# Reading an arginine-rich cupin strand face with a nanobody

The target is a cupin domain-containing protein from Pseudonocardiaceae; cupins are built around a β-barrel. The site studied here poses a mixed chemical problem. Its strands present the positive side chains of R28, R31 and R40 beside the small A30 and the polar T32 and T42. Nearby lies a greasy patch formed by I44, L52, L106 and V108, with H55 and P58 at its edge. A binder must answer charge and grease within a few ångströms of each other.

The binder is a nanobody, whose three variable loops (CDR1 to CDR3) do most of the recognition. Its residues are numbered sequentially along the chain, not by an antibody scheme. All structures and binding effects described here were computed, not measured in a laboratory.

Target sequence: MSEHPTVTAVDALAAELLDEAESHSARRTARTLVSGNSLRSTLIAMLTGTELAEHDSPPAGTLHVLGGTVLLRTPSRQWELAEGDLVPLPPERHSVYALSDATLLLTVALH

Starting nanobody sequence: EVQLVESGGGLVQAGGSLRLSCVASGITSDLDNMAWYRQPPGNERDWVATILDEAPDYADSVKGRFTVSRDNAKNTLYLQMNSLEPEDTATYYCWDMDRGIWGQGTLVTVSS

Modelled complex:
């Protein structure tokens, strides 16, 4: 089944990225899975205790936790997200902190 | 063949600034997931900064002094280094996570 050129086995890749994160002192890594003019999807692996520091929110997006547990924070609120959870990205600046080793699928609108 | 070439290193006095560039050639997509690492003389290569999609982050030792950014129109990753200290002396490398490749490195020497 190769009619769509970029089928990704996300579960397998997520496991690979956790192994990659273990081998680098950044203790995190990522892979762009979908890249277009309007939308980007990124698979992110984070070892426990790492953080995607506070940054501006895209026009729209979702964060889907594929494994582990993370803390999504804005200046006023936070949410603990677990495997299987999907949330829209808050409109405020936000950060993501890994409460455990975690894998996330981030999808963002580029306009 | 995709290649990464760092430049902008050199000798600078403590308290000074440098801007490093990492230019990618042979690529067909953007520089989405990138990092800067550094290797002090006689030591292991250590993480300096990442940018994952749009989210930058920094090692504690450089927070507030270093800024990572990129210009995808130029296929270039940047590291702005301010308030340099002798401990920042190292060879600096860029790392492309999507493609699994390192640059060749650029030497930064900070003298007191």
């Amino acid at each position: 089944m190769s009619e769509h050129p970029t089928v990704t086995a996300v579960d397998a890749l997520a496991a690979e990225l956790l192994d990659e994160a273990e081998s680098h002192s950044a203790r995190r890594t990522a892979r762009t899975l979908v890249s277009g003019n309007s939308l980007r999807s990124t698979l992110i692996a984070m070892l426990t205790g790492t953080e995607l520091a506070e940054h501006d929110s895209p026009p729209a997006g979702t964060l889907h936790v594929l494994g582990g547990t993370v803390l999504l924070r804005t200046p006023s609120r936070q949410w603990e997200l677990a495997e299987g959870d999907l949330v829209p990205l808050p409109p405020e600046r936000h950060s993501v902190y890994a409460l455990s080793d975690a894998t996330l699928l981030l999808t963002v609108a580029l306009h | 063949e995709v290649q990464l070439v760092e430049s902008g290193g050199g000798l600078v006095q403590a308290g000074g600034s440098l801007r490093l560039s990492c230019v990618a050639s042979g690529i067909t997509s953007d520089l989405d997931n990138m990092a800067w690492y550094r290797q002090p003389p006689g030591n292991e290569r250590d993480w300096v900064a990442t940018i994952l999609d749009e989210a930058p982050d920094y090692a504690d030792s450089v927070k507030g002094r270093f800024t990572v950014s990129r210009d995808n129109a130029k296929n270039t990753l940047y590291l702005q280094m301010n308030s340099l200290e002798p401990e920042d002396t190292a060879t600096y490398y860029c790392w492309d996570m999507d493609r699994g490749i390192w640059g060749q490195g650029t030497l930064v020497t900070v003298s007191s």

In the starting model, binder D32, D53 and E54 formed salt bridges with target R40, and binder D57 paired with target R28. Binder L52 lay against target R28, T29 and A30, while the CDR3 residues W95, M97 and D98 met H24, T29, R31 and T32. Each round below was compared with the running best.

## Round 1: L52Y

Replacing L52 in CDR2 with tyrosine was predicted to be strongly deleterious, and the starting design stayed in place. L52 had packed against target R28, T29 and A30. The model gave no reliable pose for Y52, so its contacts are unknown; a plausible reason is that the larger, polar-tipped ring did not fit where leucine had.

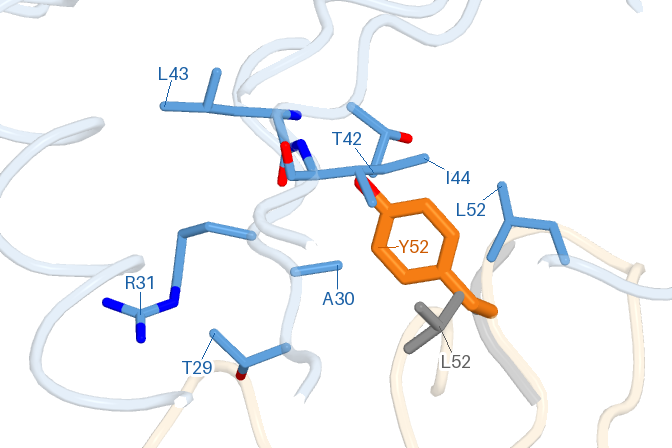
L52Y laid onto the earlier pose, with the old side chain gray, the new one orange and target residues including T29, A30 and I44 blue. These views use one predicted model apiece and draw its polar contacts as dashes; some don't hold up in repeat predictions, and the text doesn't count them.

## Round 2: T50A, L52E and D53L

This CDR2 trio had a strongly negative predicted effect and was dropped. T50 had packed on target R28, L52 on R28, T29 and A30, and D53 had held R40 by a salt bridge while touching L106. No trustworthy pose emerged. Swapping the greasy and acidic positions probably mismatched both, though the three effects cannot be separated.

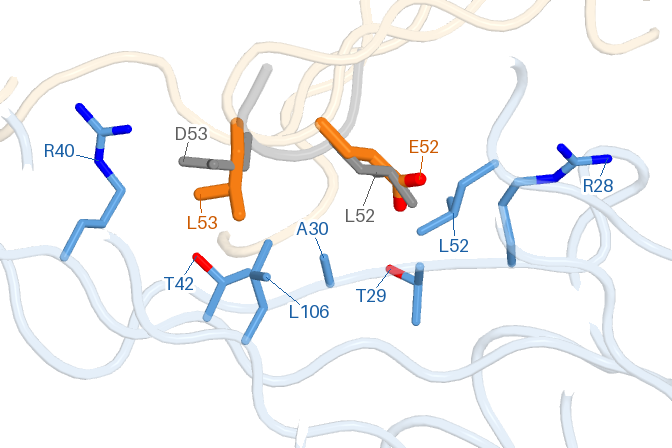
L52E and D53L laid onto the earlier pose, near target R28, A30, R40 and L106.

## Round 3: A55G, P56F and M97L

Two CDR2 replacements and one in CDR3 were together predicted to be strongly deleterious, leaving the running best unchanged. A55 had packed on target H55, P56 had made only slight contact with A53 and H55, and M97 had covered T29 while its backbone hydrogen-bonded to R31. The variant's pose was unreliable, so nothing shows which replacement did the harm.

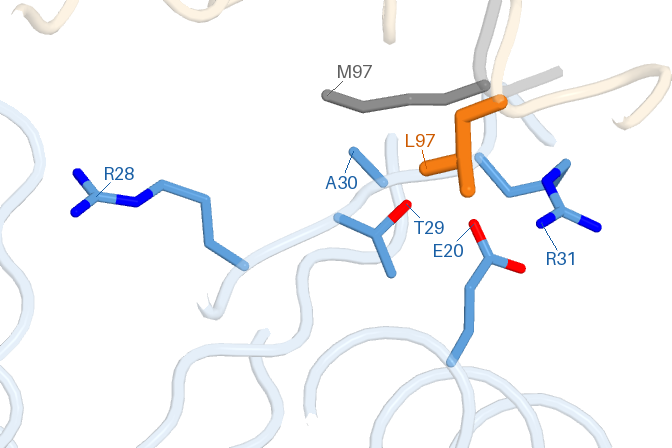
M97L laid onto the earlier pose, near target T29, A30 and R31.

## Round 4: L52Q, D53Q and D98Q

Placing glutamine at these three positions was predicted to be strongly deleterious, and none was kept. Besides the roles of L52 and D53 already described, the side chain of D98 in CDR3 had hydrogen-bonded to the backbone of target T32. Without a dependable pose, the likeliest reading is that neutral glutamine replaced neither the leucine's grease nor the aspartate's charge.

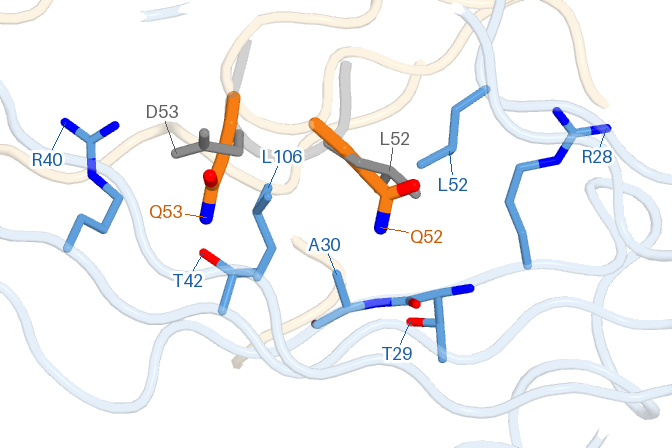
L52Q and D53Q laid onto the earlier pose, near target R28, A30, R40 and L106.

## Round 5: D32N, D53T and D57E

The predicted effect of this combination was negative, though less severe than in the earlier rounds, and it was not adopted. N32 hydrogen-bonded to target T32 and T42 but lost the salt bridge to R40, and T53 only grazed R40 and L106. E57 kept its salt bridge with R28, yet sat near the like-charged E51. Losing two acidic partners for R40 may have cost most, but the round does not isolate it.

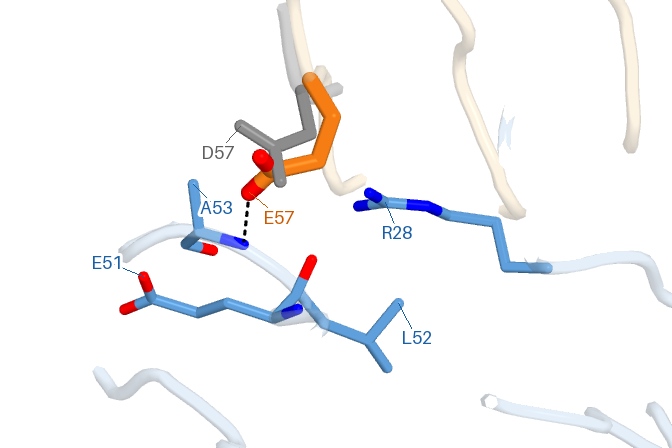
D57E beside target R28, E51, L52 and A53.

## Round 6: D98L

Replacing D98 in CDR3 with leucine was predicted, on its own, to be strongly deleterious, so aspartate remained. D98 had reached the backbone of target T32 with a side-chain hydrogen bond. Leucine cannot form one, which probably explains the loss, although no confident model of L98 was available to show what took its place.

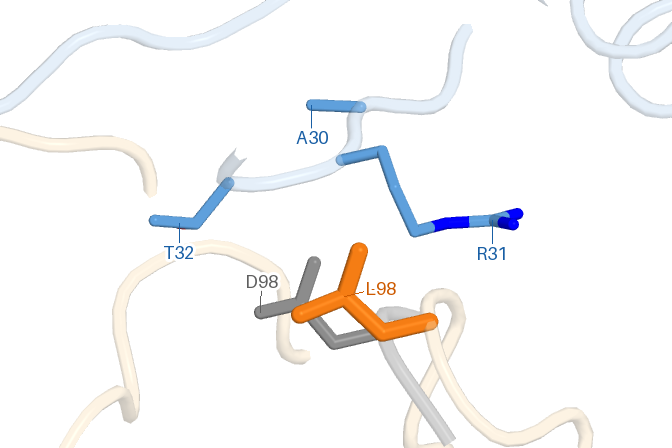
D98L laid onto the earlier pose, near target A30, R31 and T32.

## Round 7: G100K

Replacing G100 in CDR3 with lysine was predicted to be beneficial, and K100 was carried forward. Glycine had made no lasting contact with the target. Lysine's new neighbor was target R31, which carries the same charge and should, if anything, repel it. The contacts therefore do not explain the gain.

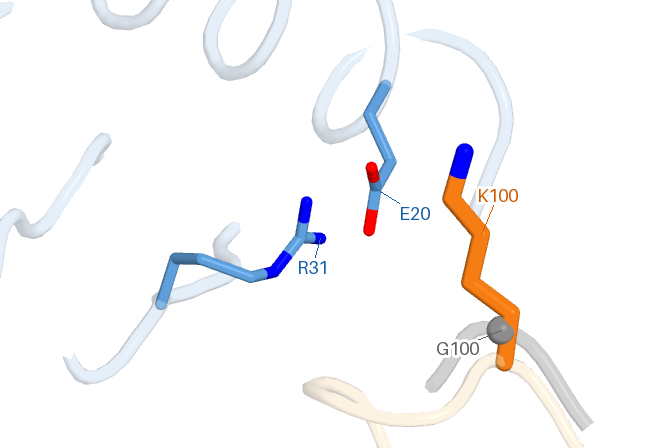
G100K near target E20 and R31.

## Round 8: E54Y

Replacing E54 in CDR2 with tyrosine was predicted to be neutral, so the running best kept glutamate. The salt bridge to target R40 disappeared. In exchange, Y54 packed across H55, P58, L89, H94, L106 and V108 and hydrogen-bonded to H94. A lost charge pair and a gained aromatic surface seem to have roughly balanced.

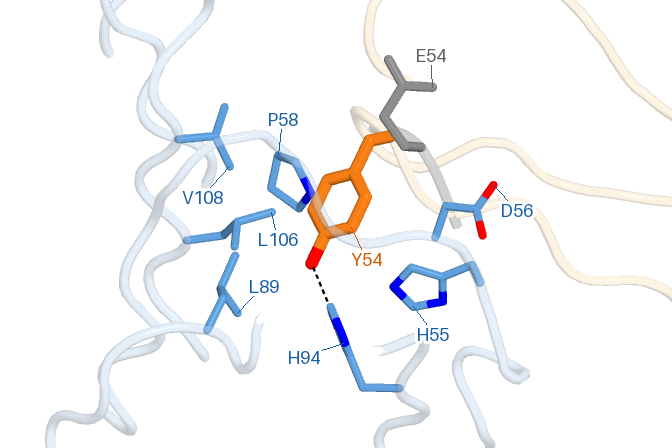
E54Y over target H55, P58, L89, H94, L106 and V108.

## Round 9: N33D

Replacing N33 in CDR1 with aspartate was predicted to be deleterious, and it was set aside. D33 still packed on target A30 and hydrogen-bonded to T32, even adding a bond to that residue's backbone. The losses lay around it: D32 gave up its hydrogen bond to T32, and T50 its packing on R28. Repulsion between the neighboring acids D32 and D33 may have contributed.

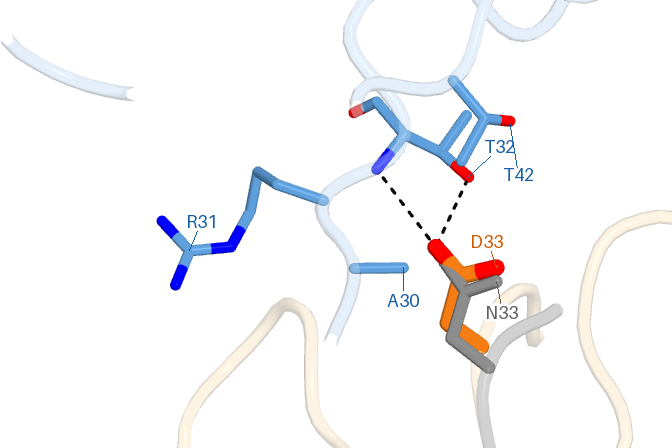
N33D near target A30, R31, T32 and T42.

## Round 10: L52F, D53E and A55Q

These three CDR2 replacements were predicted to be strongly deleterious together, and the running best stood. F52 kept target A30 but traded R28 and target L52 for T42, I44 and L106. E53 preserved the salt bridge to R40 and added a hydrogen bond to T42; Q55 still packed on H55. Elsewhere, N33 came off A30, and D46 lost its hydrogen bond to S25. The bulk of phenylalanine may have shifted the binder, but the trio hides each share.

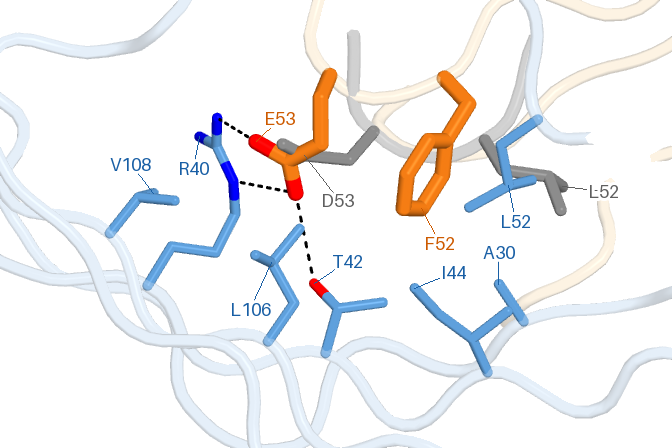
L52F and D53E near target A30, R40, T42, I44 and L106.

## Round 11: D57M

Replacing D57 in CDR2 with methionine, a single change, was predicted to be strongly deleterious and went no further. D57 had formed a salt bridge with target R28 and packed against it. Uncharged methionine cannot supply that pairing, the probable reason for the drop, though its own placement could not be modelled with confidence.

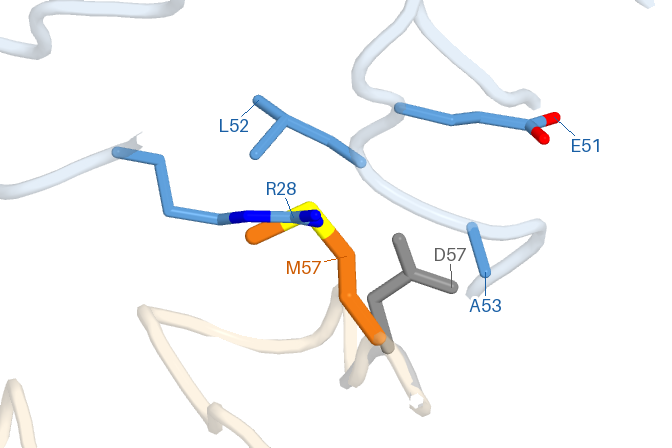
D57M laid onto the earlier pose, near target R28, E51, L52 and A53.

## Round 12: K100Y

Replacing K100 in CDR3 with tyrosine had a strongly negative predicted effect, so lysine stayed. K100 had only its like-charged neighbor, target R31, to show for itself. With no clear contact lost and no reliable pose for Y100, the result has no visible structural explanation.

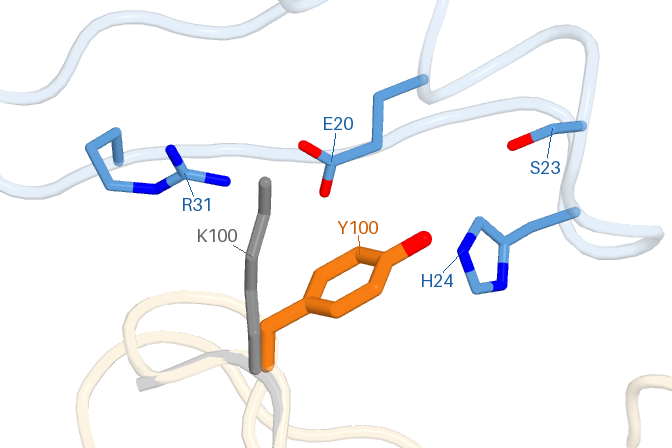
K100Y laid onto the earlier pose, near target E20, S23, H24 and R31.

## Round 13: D53E

Replacing D53 in CDR2 with glutamate was predicted to be neutral, and aspartate was retained. E53 kept the salt bridge with target R40 and the packing on L106, and added a hydrogen bond to T42. Against this, T50 lost its packing on R28 and A55 its packing on target L52. Both side chains are acids, so the shared charge probably matters more here than the extra length.

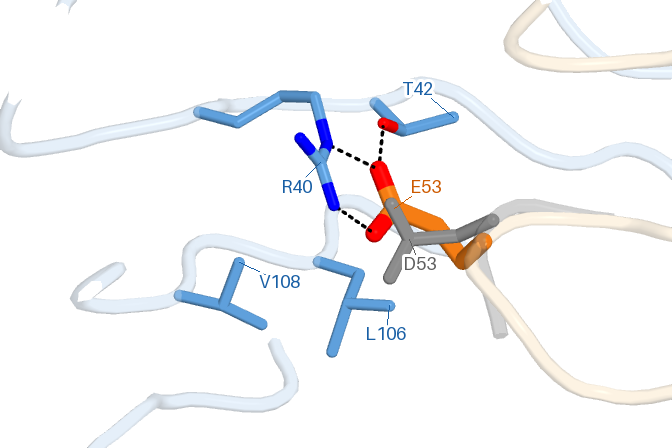
D53E near target R40, T42, L106 and V108.

## Round 14: L52I

Replacing L52 in CDR2 with isoleucine was predicted to be beneficial, and I52 joined the running best. It kept the packing on target R28, A30 and L52 and added I44, while binder M97 also came to rest on A30. One backbone hydrogen bond between P56 and target A53 was lost. Isoleucine is as greasy as leucine but branched differently, which may suit this surface better.

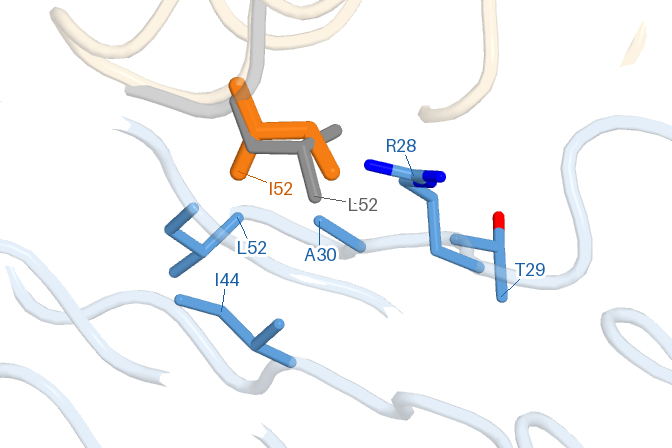
L52I near target R28, T29, A30, I44 and L52.

## Round 15: N33T, A55V and D57F

This set, spanning CDR1 and CDR2, was predicted to be strongly deleterious and was rejected. N33 had bonded to target T32 and packed on A30; A55 had packed on L52 and H55. D57 had held R28 by charge and the backbone of A53 by a hydrogen bond. Phenylalanine can do neither, a likely contributor, but the pose was uncertain and the shares are unresolved.

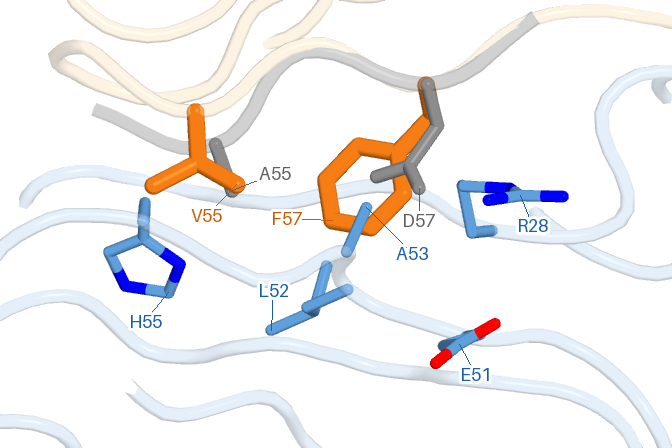
A55V and D57F laid onto the earlier pose, near target R28, L52, A53 and H55.

## Round 16: P56Y, D57N and K100L

Together these replacements were predicted to be strongly deleterious, and the running best was unchanged. P56 had made only light contact with target A53, and K100 only light contact with E20 and R31. D57 had the most to lose: asparagine has no charge to pair with R28. That is the plainest suspect, not a proven cause, because no dependable pose was obtained.

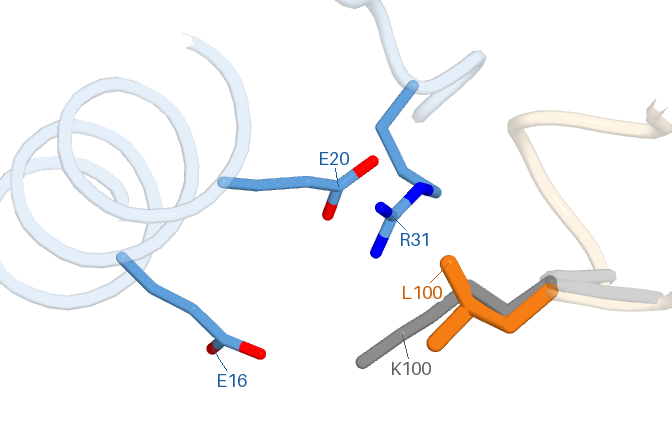
K100L laid onto the earlier pose, near target E16, E20 and R31.

## Round 17: S29G, E54Y and A55I

This trio, one replacement in CDR1 and two in CDR2, was predicted to be beneficial and became the running best. Position 29 touched nothing before or after. Y54 gave up the salt bridge to target R40 for packing on H55, P58, L106 and V108, while I55 kept A55's contacts with L52 and H55. A larger greasy surface may underlie the gain. E54Y had been neutral alone in an earlier background, so the credit remains shared.

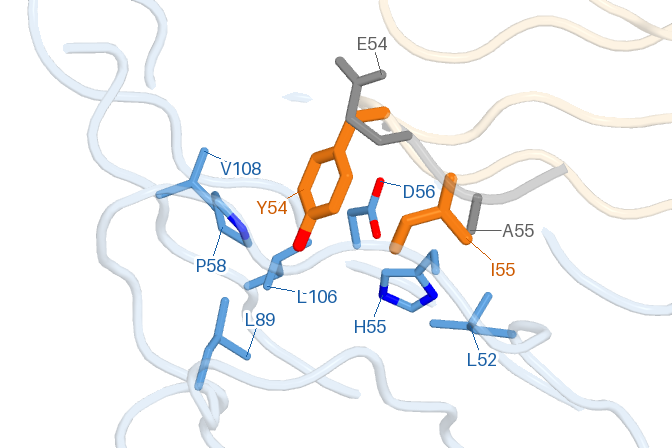
E54Y and A55I against target L52, H55, P58, L106 and V108.

## Round 18: T50S, Y54N and I55Q

The predicted effect of these CDR2 replacements was negative, and they were not kept. N54 merely brushed target R40, abandoning the packing on H55, P58, L106 and V108. Q55 gained a hydrogen bond to the backbone of A53 but lost L52, and S50 made no steady contact. Hydrogen bonds from Y37 and D46 also vanished. Small polar groups probably covered the greasy patch poorly.

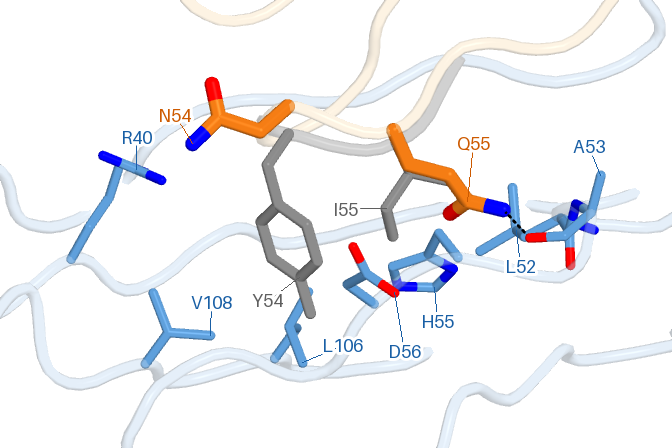
Y54N and I55Q near target L52, A53, H55, L106 and V108.

## Round 19: N33R, I52P and K100R

This combination was predicted to be strongly deleterious, so the running best survived intact. N33 had bonded to target T32 and packed on A30, I52 had covered R28, A30 and I44, and K100 had lightly touched E20 and R31. Arginine at 33 would add positive charge to an already positive surface, a possible cause, but the pose was unreliable and the effects are inseparable.

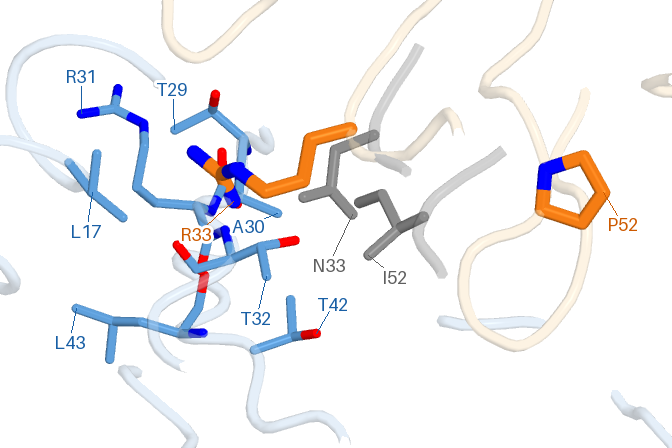
N33R and I52P laid onto the earlier pose, near target A30, R31, T32 and T42.

## The final design

The overall best was the design from round 17, carrying S29G, L52I, E54Y, A55I and G100K. It was predicted to be far better than the start, with a confidently modelled interface.

Final nanobody sequence: EVQLVESGGGLVQAGGSLRLSCVASGITGDLDNMAWYRQPPGNERDWVATIIDYIPDYADSVKGRFTVSRDNAKNTLYLQMNSLEPEDTATYYCWDMDRKIWGQGTLVTVSS

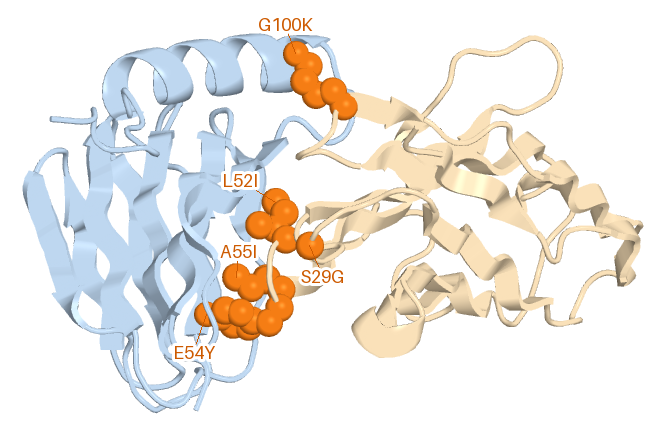
The whole final complex, with the target pale blue, the binder pale orange and the side chains that differ from the start as orange spheres.

## What this target wants from a binder

The predictions favor acids facing the arginines. Position 57 calls for aspartate, which pairs with target R28; methionine alone was strongly unfavorable, and the other substitutes failed in combinations. Position 53 suits an acid facing R40, with aspartate and glutamate about equal. Aspartate at 98 is also favored, for its bond to the backbone of T32.

Position 52 wants a compact, branched, greasy side chain over A30 and I44: isoleucine surpassed leucine, while tyrosine alone was strongly unfavorable. At 54 and 55, tyrosine and isoleucine together appear to suit the patch around H55, L106 and V108, though their gain came in a joint change. Asparagine at 33 is best left alone, since even aspartate was unfavorable.

Lysine is favored at 100 for reasons the contacts do not reveal. The main things to avoid are removing the charge at 57, putting an aromatic ring at 52, and placing small polar groups over the greasy patch.